The target was a pyruvate phosphate dikinase, PEP/pyruvate binding domain protein from Rhodobacterales, possibly just one domain of it. Its site combined a leucine-rich helical surface with neighboring strands and loops, and carried several arginines.

Target sequence: MQKLVVLPPVQLITADAPMSAAVYGGRAKCLQRLIRLDLPIPQTVALSFDAVRGIAAGRMPDIPSLMAPFGHAPLLSVRPSSLDPDWGGPSAILNIGMNEERHEALSMTAGPVAATSLYLRFIQCYAIHVARLDPDAFVLPEEPSRAALRAMLAAYESETDEPFPQDPAVQLAEVLRSMARTWEGTTARLLRQAKGAPPMPGWAWWCRRWPWAWGAARAARA

Starting minibinder, 85 residues: SKYKKSLLDIVEGIIEMVEQIHQVDEEDINILQLIHKKLKKEHPEHELFDAFTDLYNAIREGDDPEKAMRLFEKLKDKYEEYYNQ

Folding the sequences together gives this model.
Amino acid sequence: MQKLVVLPPVQLITADAPMSAAVYGGRAKCLQRLIRLDLPIPQTVALSFDAVRGIAAGRMPDIPSLMAPFGHAPLLSVRPSSLDPDWGGPSAILNIGMNEERHEALSMTAGPVAATSLYLRFIQCYAIHVARLDPDAFVLPEEPSRAALRAMLAAYESETDEPFPQDPAVQLAEVLRSMARTWEGTTARLLRQAKGAPPMPGWAWWCRRWPWAWGAARAARA
Amino acid sequence: SKYKKSLLDIVEGIIEMVEQIHQVDEEDINILQLIHKKLKKEHPEHELFDAFTDLYNAIREGDDPEKAMRLFEKLKDKYEEYYNQ
Repeated sequence: MQKLVVLPPVQLITADAPMSAAVYGGRAKCLQRLIRLDLPIPQTVALSFDAVRGIAAGRMPDIPSLMAPFGHAPLLSVRPSSLDPDWGGPSAILNIGMNEERHEALSMTAGPVAATSLYLRFIQCYAIHVARLDPDAFVLPEEPSRAALRAMLAAYESETDEPFPQDPAVQLAEVLRSMARTWEGTTARLLRQAKGAPPMPGWAWWCRRWPWAWGAARAARA
Repeated sequence: SKYKKSLLDIVEGIIEMVEQIHQVDEEDINILQLIHKKLKKEHPEHELFDAFTDLYNAIREGDDPEKAMRLFEKLKDKYEEYYNQ
């Protein structure tokens, strides 16, 4: 009996990780190639096609285990891999993990204006795309300020009866759930309207350490 | 390292990465920027670096998809030229 290699639903992309494009998508495999070339690729965890389908069905992976490779206080992005841009799938969601603690830390390294802008944009994106709130209640100000930040946090609490989530694991779980449901609904609708179109292959998603060094270094350049 | 890291291998990897992009987002641009910075340090006068630089700038600007496609084809053609030597 051959020993079977079971590919995990959540896979840290390293040079030697067992990876298949059939399981994680061609983009995840491409990132592994770039890592093998010693290119400066941010830490990335791939979710298999089956993992994304499971999330849409209510089977959330262990979020603390998924986050563990990223270390202390990371800012993360989640990015769906789309094979066809005409499908209108969900966009990447950036700055997951942004909260009061991270805002304070980024204010010290990148400056308060840049840090506040990132936080406002994350609250807006989360409110509209994850919590499905009215976009007119979450308009970005012309100038980022602590007053504008407090106002947007208060708007979120007013709309949901809960404070804006401060726990990165809660944020990530809700992002994954929302994106997976949106993606499965869009795919099913397109397949029904195409009538007889071949089944679309699944898509891999990435949970990636957002390279705060990129944003912080540019914003801190003064 | 046990993996080959030649400039040709890196450019082949860039080509594969760009072929996988259907809609460019900020993360794609940031990854390309990091690669561009590395190659600028290591191969600043190579024709493949020049071709990649032109493509990277067109992708970053994002206002002329036809120009970006032409520059991508030029990068692939230049890569094949060196690969066949």

All structures and binding effects described here were computed, and however plausible, they remain unmeasured predictions. Each round was compared with the parent sequence, the best design up to that point.

## Round 1: Met17 and Lys67

Phenylalanine in place of Met17 and glutamate in place of Lys67 were evaluated, and this binder was predicted to bind more strongly than the starting sequence. In the binder's first helix, Met17 had rested against target Leu34, and the phenylalanine reached target Leu31 as well. A broad, rigid ring plausibly covered these leucines better. Position 67 made no lasting target contact, though its effect was not tested separately. Both substitutions were carried forward.

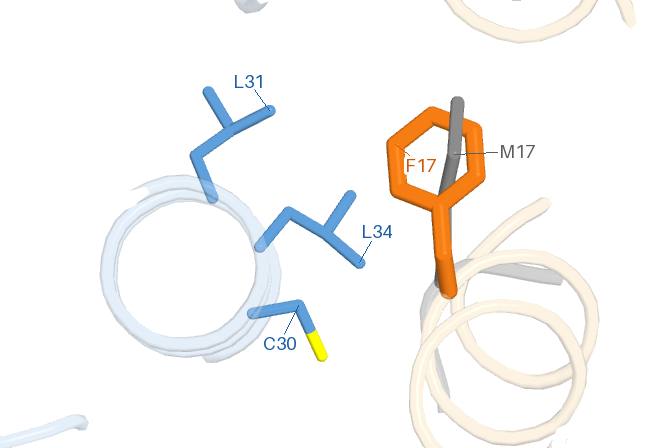
Phenylalanine in place of Met17 near target Cys30, Leu31 and Leu34, with the old side chain gray, the new one orange and target residues blue. Only one of the repeated predictions is pictured each time, with dashes for its possible hydrogen bonds; the discussion ignores those that don't recur across predictions.

## Round 2: Asp9 and Phe17

With threonine in place of Asp9 and leucine in place of Phe17, the binder was predicted to underperform the parent sequence badly. No reliable bound arrangement emerged. Asp9 had only grazed target Arg33 and Leu37, so losing the ring against the target's leucines was the likelier, though unproven, cause. Both substitutions were dropped.

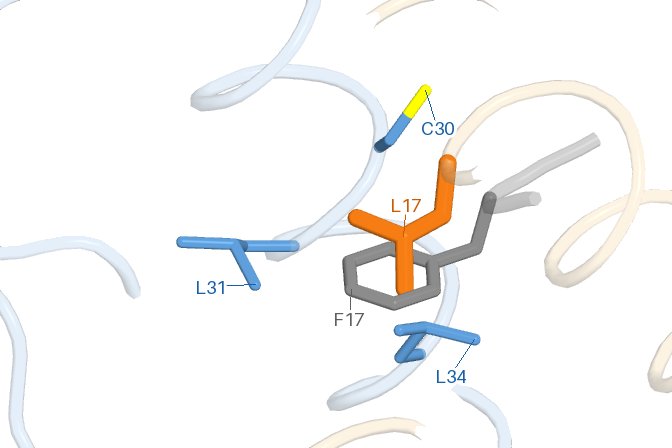
Leucine in place of Phe17, with target Cys30, Leu31 and Leu34.

## Round 3: Glu12 and Gly13

What tryptophan in place of Glu12 and glutamine in place of Gly13 did was reduce predicted binding. Glu12 had formed a salt bridge, a pairing of opposite charges, with target Arg33, whereas tryptophan found no steady partner. Gln13 leaned on target Arg33 and Leu37, which glycine had hardly reached, but this apparently did not compensate. Neither was kept.

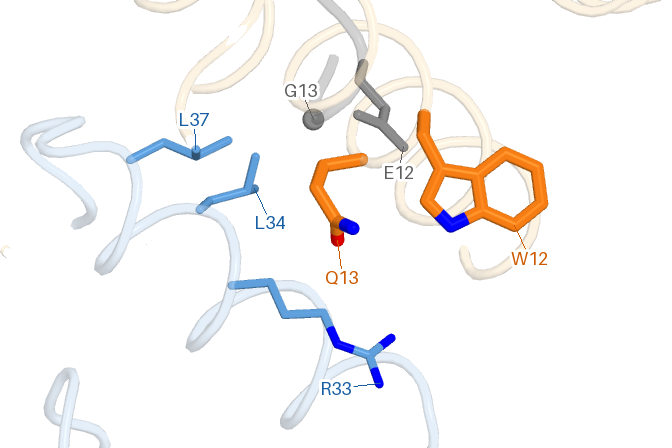
Tryptophan in place of Glu12 and glutamine in place of Gly13, with target Arg33, Leu34 and Leu37.

## Round 4: His22 and Glu61

The binder bearing aspartate in place of both His22 and Glu61 was expected to hold the target about as well as the parent sequence. In the loop after the first helix, Asp22 lay against target Pro85 as histidine had, and its charge found no partner. Position 61 stayed out of the interface. The parent sequence was retained.

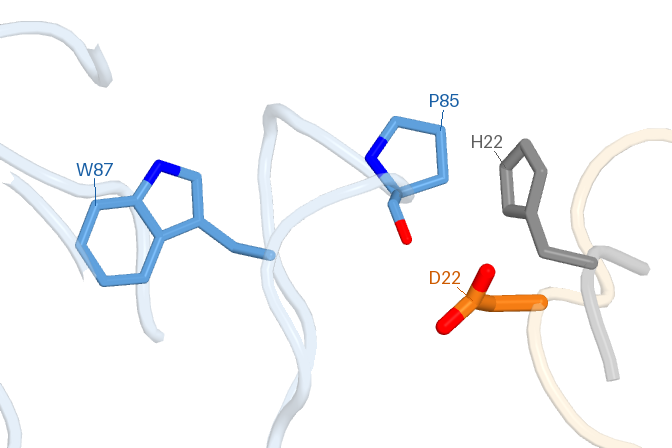
Aspartate in place of His22, with target Pro85 and Trp87.

## Round 5: Gln20, Glu26 and Glu42

Evaluated next were asparagine in place of Gln20, aspartate in place of Glu26 and asparagine in place of Glu42. This binder was predicted to bind more weakly than the parent sequence. Asn20 still touched target Cys30 but lost glutamine's contact with Gly26 and the backbone hydrogen bond to Arg27. In the binder's second helix, Asp26 no longer reached target Trp210, while position 42 had no partner before or after. Shorter reach probably mattered, and the variant was discarded.

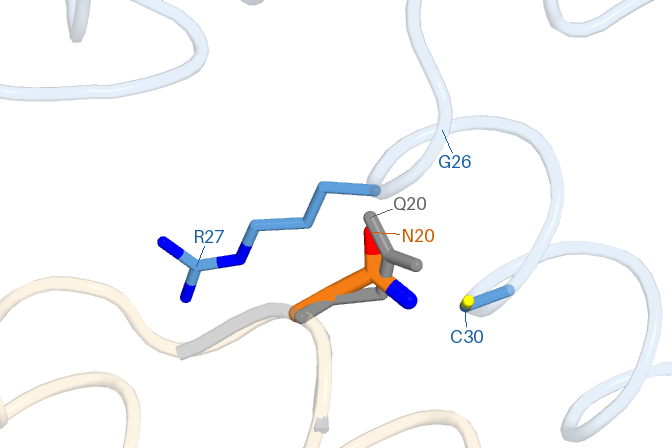
Asparagine in place of Gln20, with target Gly26, Arg27 and Cys30.

## Round 6: Gln20 and Asp28

With arginine in place of Gln20 and lysine in place of Asp28, the binder fell far below the parent sequence in predicted binding. The complex could not be modelled with confidence. Gln20 had sat beside target Arg27, and Asp28 had paired with target Arg27 and Arg79. Both substitutions therefore put positive charge near positive charge, making repulsion a reasonable explanation. Neither was kept.

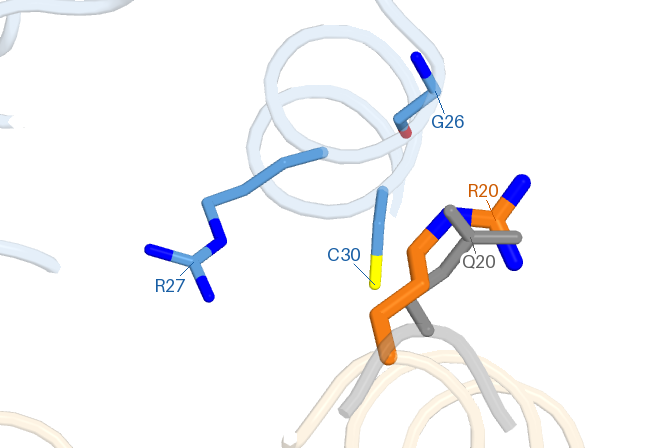
Arginine in place of Gln20, with target Gly26, Arg27 and Cys30.

## Round 7: Asp9, Gly13 and Ile35

Alanine in place of Asp9, isoleucine in place of Gly13 and histidine in place of Ile35 sharply reduced predicted binding. No dependable pose was found. A branched side chain may have crowded the space between Gly13 and the target's helix, or polar histidine may have suited target Leu39 less well than Ile35 had. Asp9 was also replaced in round 2, so a role for it could not be excluded. The parent sequence stood.

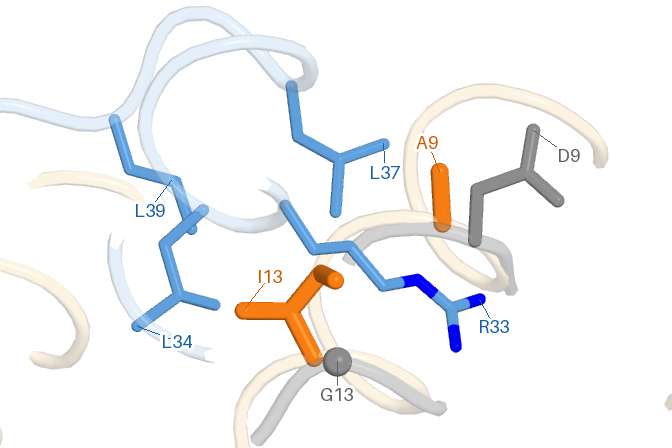
Isoleucine in place of Gly13 and alanine in place of Asp9, laid onto the earlier design's pose, with target Arg33, Leu34, Leu37 and Leu39.

## Round 8: Ile21 and Asn30

The binder bearing tyrosine in place of Ile21 and valine in place of Asn30 was predicted to stick far worse than the parent sequence. Its placement on the target was uncertain. Ile21 had only brushed target Arg27, and Asn30 had skimmed target Arg208, Trp210 and Pro211. Such faint contacts did not explain the loss, and both substitutions were dropped.

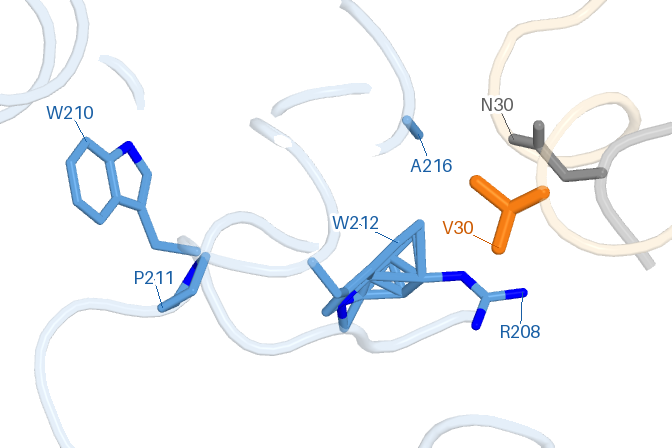
Valine in place of Asn30, with target Arg208, Trp210 and Pro211.

## Round 9: Glu27 and Lys37

Isoleucine in place of Glu27 and glutamate in place of Lys37 were evaluated, and this binder was predicted to bind more strongly than the parent sequence. Facing the target's strands, Glu27 had hydrogen-bonded to Ser77 and paired with Arg208. Isoleucine gave up those bonds but nestled against target Ser77, Arg79, Leu94, Arg208 and Trp210, perhaps exploiting the nonpolar stems of the arginines. Glu37 had no steady partner, although its charge may have helped near a positive surface. Both were carried forward.

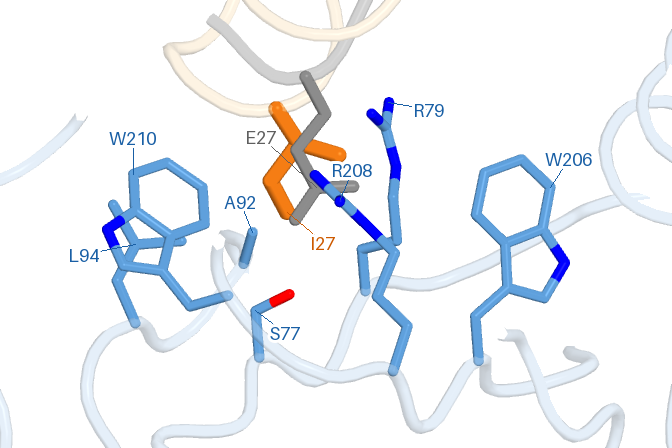
Isoleucine in place of Glu27, with target Ser77, Arg79, Leu94, Arg208 and Trp210.

## Round 10: Glu16, Ile21 and Ile29

With aspartate in place of Glu16, methionine in place of Ile21 and leucine in place of Ile29, the binder roughly matched the parent sequence in predicted binding. Asp16 preserved the contact with target Cys30 and the salt bridge to Arg33, suggesting that charge mattered more than length. Met21 remained marginal, and Leu29 lost isoleucine's contact with target Trp214. None was adopted.

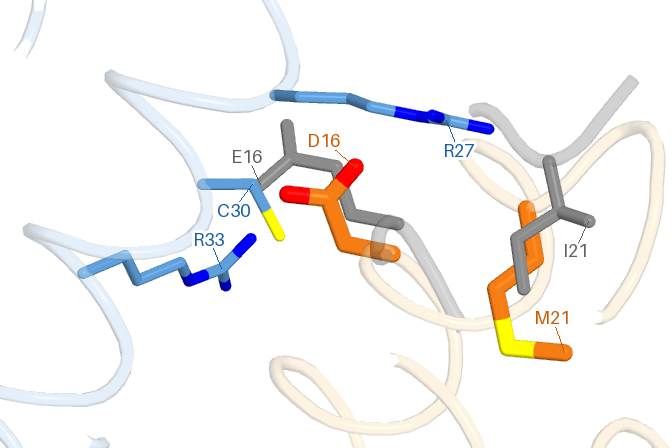
Aspartate in place of Glu16 and methionine in place of Ile21, with target Arg27, Cys30 and Arg33.

## Round 11: Gln20, Ile27 and Asp28

What tryptophan in place of Gln20, glutamate in place of Ile27 and asparagine in place of Asp28 did was boost predicted binding. Trp20 kept glutamine's contacts with target Gly26, Arg27 and Cys30 and extended to Ser82, Asp84 and Pro85, spanning helix and loop. Asn28 gave up the salt bridge to target Arg79, but the restored Glu27 took it over and again hydrogen-bonded to target Ser77. The large ring was a plausible contributor, though its share was not isolated. All three were carried forward.

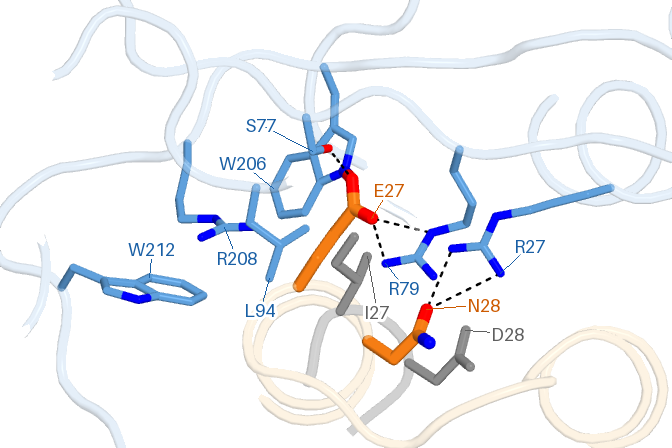
Glutamate in place of Ile27 and asparagine in place of Asp28, with target Arg27, Ser77, Arg79 and Arg208.

## Round 12: Glu27 and Asn30

The binder bearing tyrosine in place of Glu27 and tryptophan in place of Asn30 was expected to hold the target less well than the parent sequence. Tyr27 lay against target Arg79, Trp206 and Arg208 but lacked glutamate's bonds to Ser77 and Arg79. Trp30 traded asparagine's contact with target Trp212 for Pro42, Arg208 and Pro211. Since isoleucine at position 27 had been part of an improved design, lost charge was probably not the whole story, and the bulky rings may have fitted poorly. Neither was kept.

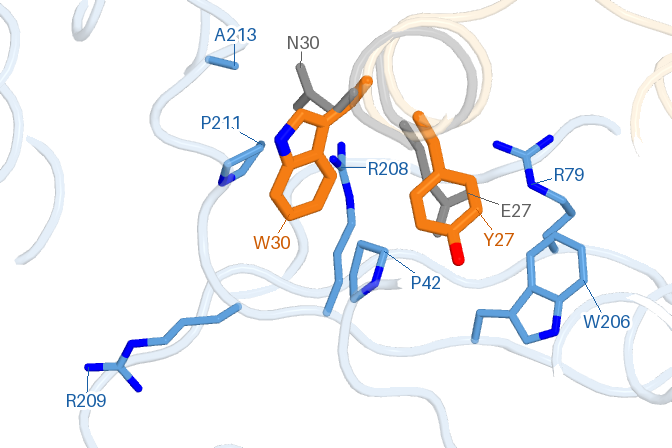
Tyrosine in place of Glu27 and tryptophan in place of Asn30, with target Pro42, Arg79, Trp206, Arg208 and Pro211.

## Round 13: His22 and Ile35

Aspartate in place of His22 and leucine in place of Ile35 were evaluated, and this binder was predicted to bind more strongly than the parent sequence. The pose shifted. His22 had hydrogen-bonded to the backbone of target Pro85, whereas Asp22 formed salt bridges with target Arg27 and Arg79. Leu35 kept isoleucine's contact with target Leu39 and added target Leu34, while Phe17 slipped off target Leu31.

Asp22 had brought no apparent gain in round 4, when the binder still carried Asp28. Removing that acid may have freed the arginines, showing why a substitution can be worth retesting in a new background, although Leu35 could also account for the gain. Both were carried forward.

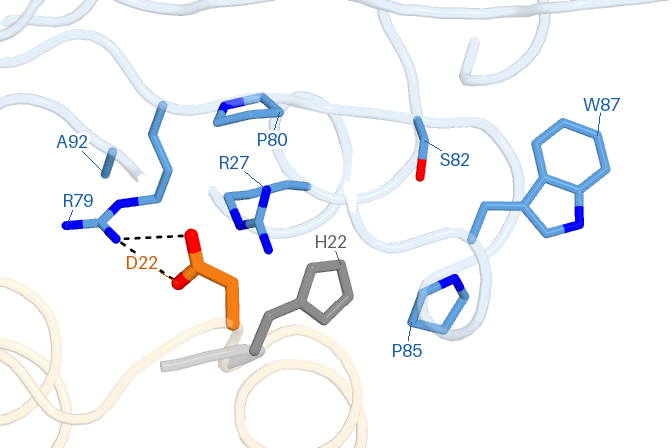
Aspartate in place of His22, with target Arg27, Arg79 and Pro85.

## Round 14: Glu12 and Arg60

With aspartate in place of Glu12 and valine in place of Arg60, the binder was predicted to perform about level with the parent sequence. The shorter acid maintained the salt bridge to target Arg33, and position 60 made no lasting contact in either form. The parent sequence was retained.

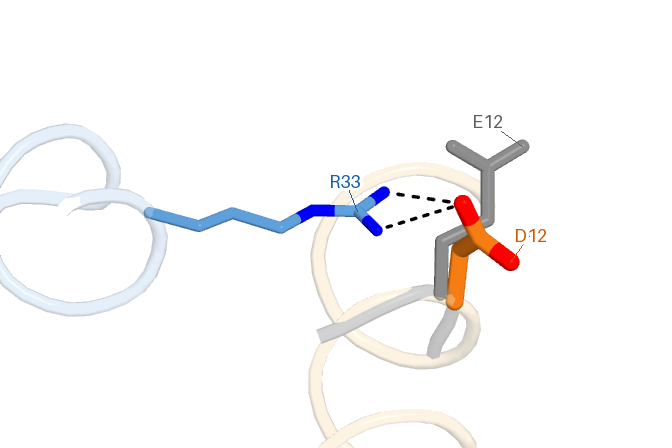
Aspartate in place of Glu12, with target Arg33.

## Round 15: Glu26 and Glu61

Asparagine in place of Glu26 and alanine in place of Glu61 left predicted binding about as it was. Glu26 had touched target Leu94 and paired with Arg121, while Asn26 merely grazed target Trp212 and Ala213. That salt bridge thus appeared dispensable. Position 61 again had no target partner, and neither substitution was adopted.

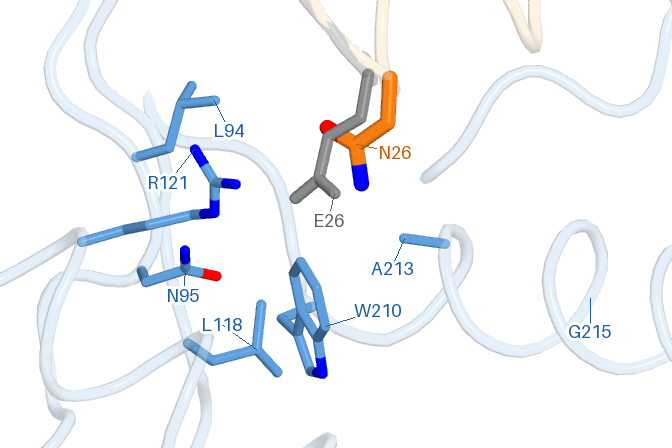
Asparagine in place of Glu26, with target Leu94, Arg121 and Ala213.

## The final design and the target's preferences

The best design came from round 13 and was predicted to bind far better than the starting sequence, with a confidently modelled interface. It carried the new residues Phe17, Trp20, Asp22, Asn28, Leu35, Glu37 and Glu67.

Final sequence: SKYKKSLLDIVEGIIEFVEWIDQVDEENINILQLLHEKLKKEHPEHELFDAFTDLYNAIREGDDPEEAMRLFEKLKDKYEEYYNQ

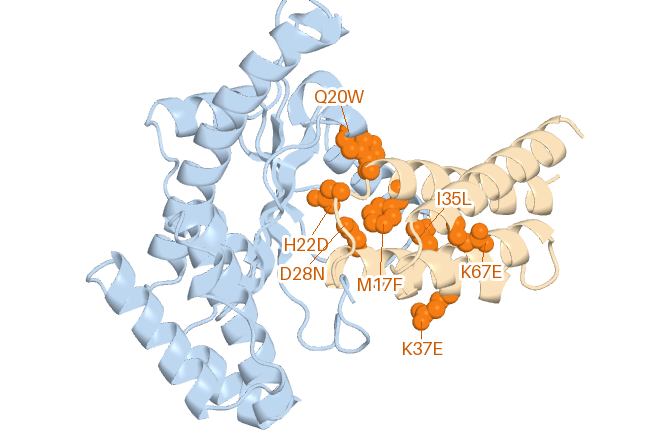
The final complex, with the target pale blue, the binder pale orange and side chains that differ from the start as orange spheres.

Although substitutions were always tested in groups, the predictions favored a consistent pattern. Aromatic rings suited binder position 17, against target Cys30 and Leu34, and position 20, between the target's helix and its Ser82 to Pro85 loop. Aliphatic side chains at binder positions 31, 34 and 35 covered the target's Leu39 to Ile41 stretch.

The predictions also favored acids facing the target's arginines: glutamate or aspartate at binder positions 12 and 16 for Arg33, Asp22 for Arg27 and Arg79, Asp25 for Arg79, and Glu27 for Arg79 and Arg208, although isoleucine also served at 27. They argued against positive charge at binder positions 20 and 28, smaller side chains at 17 and 20, bulky rings at 27 and 30 together, and enlarging Gly13.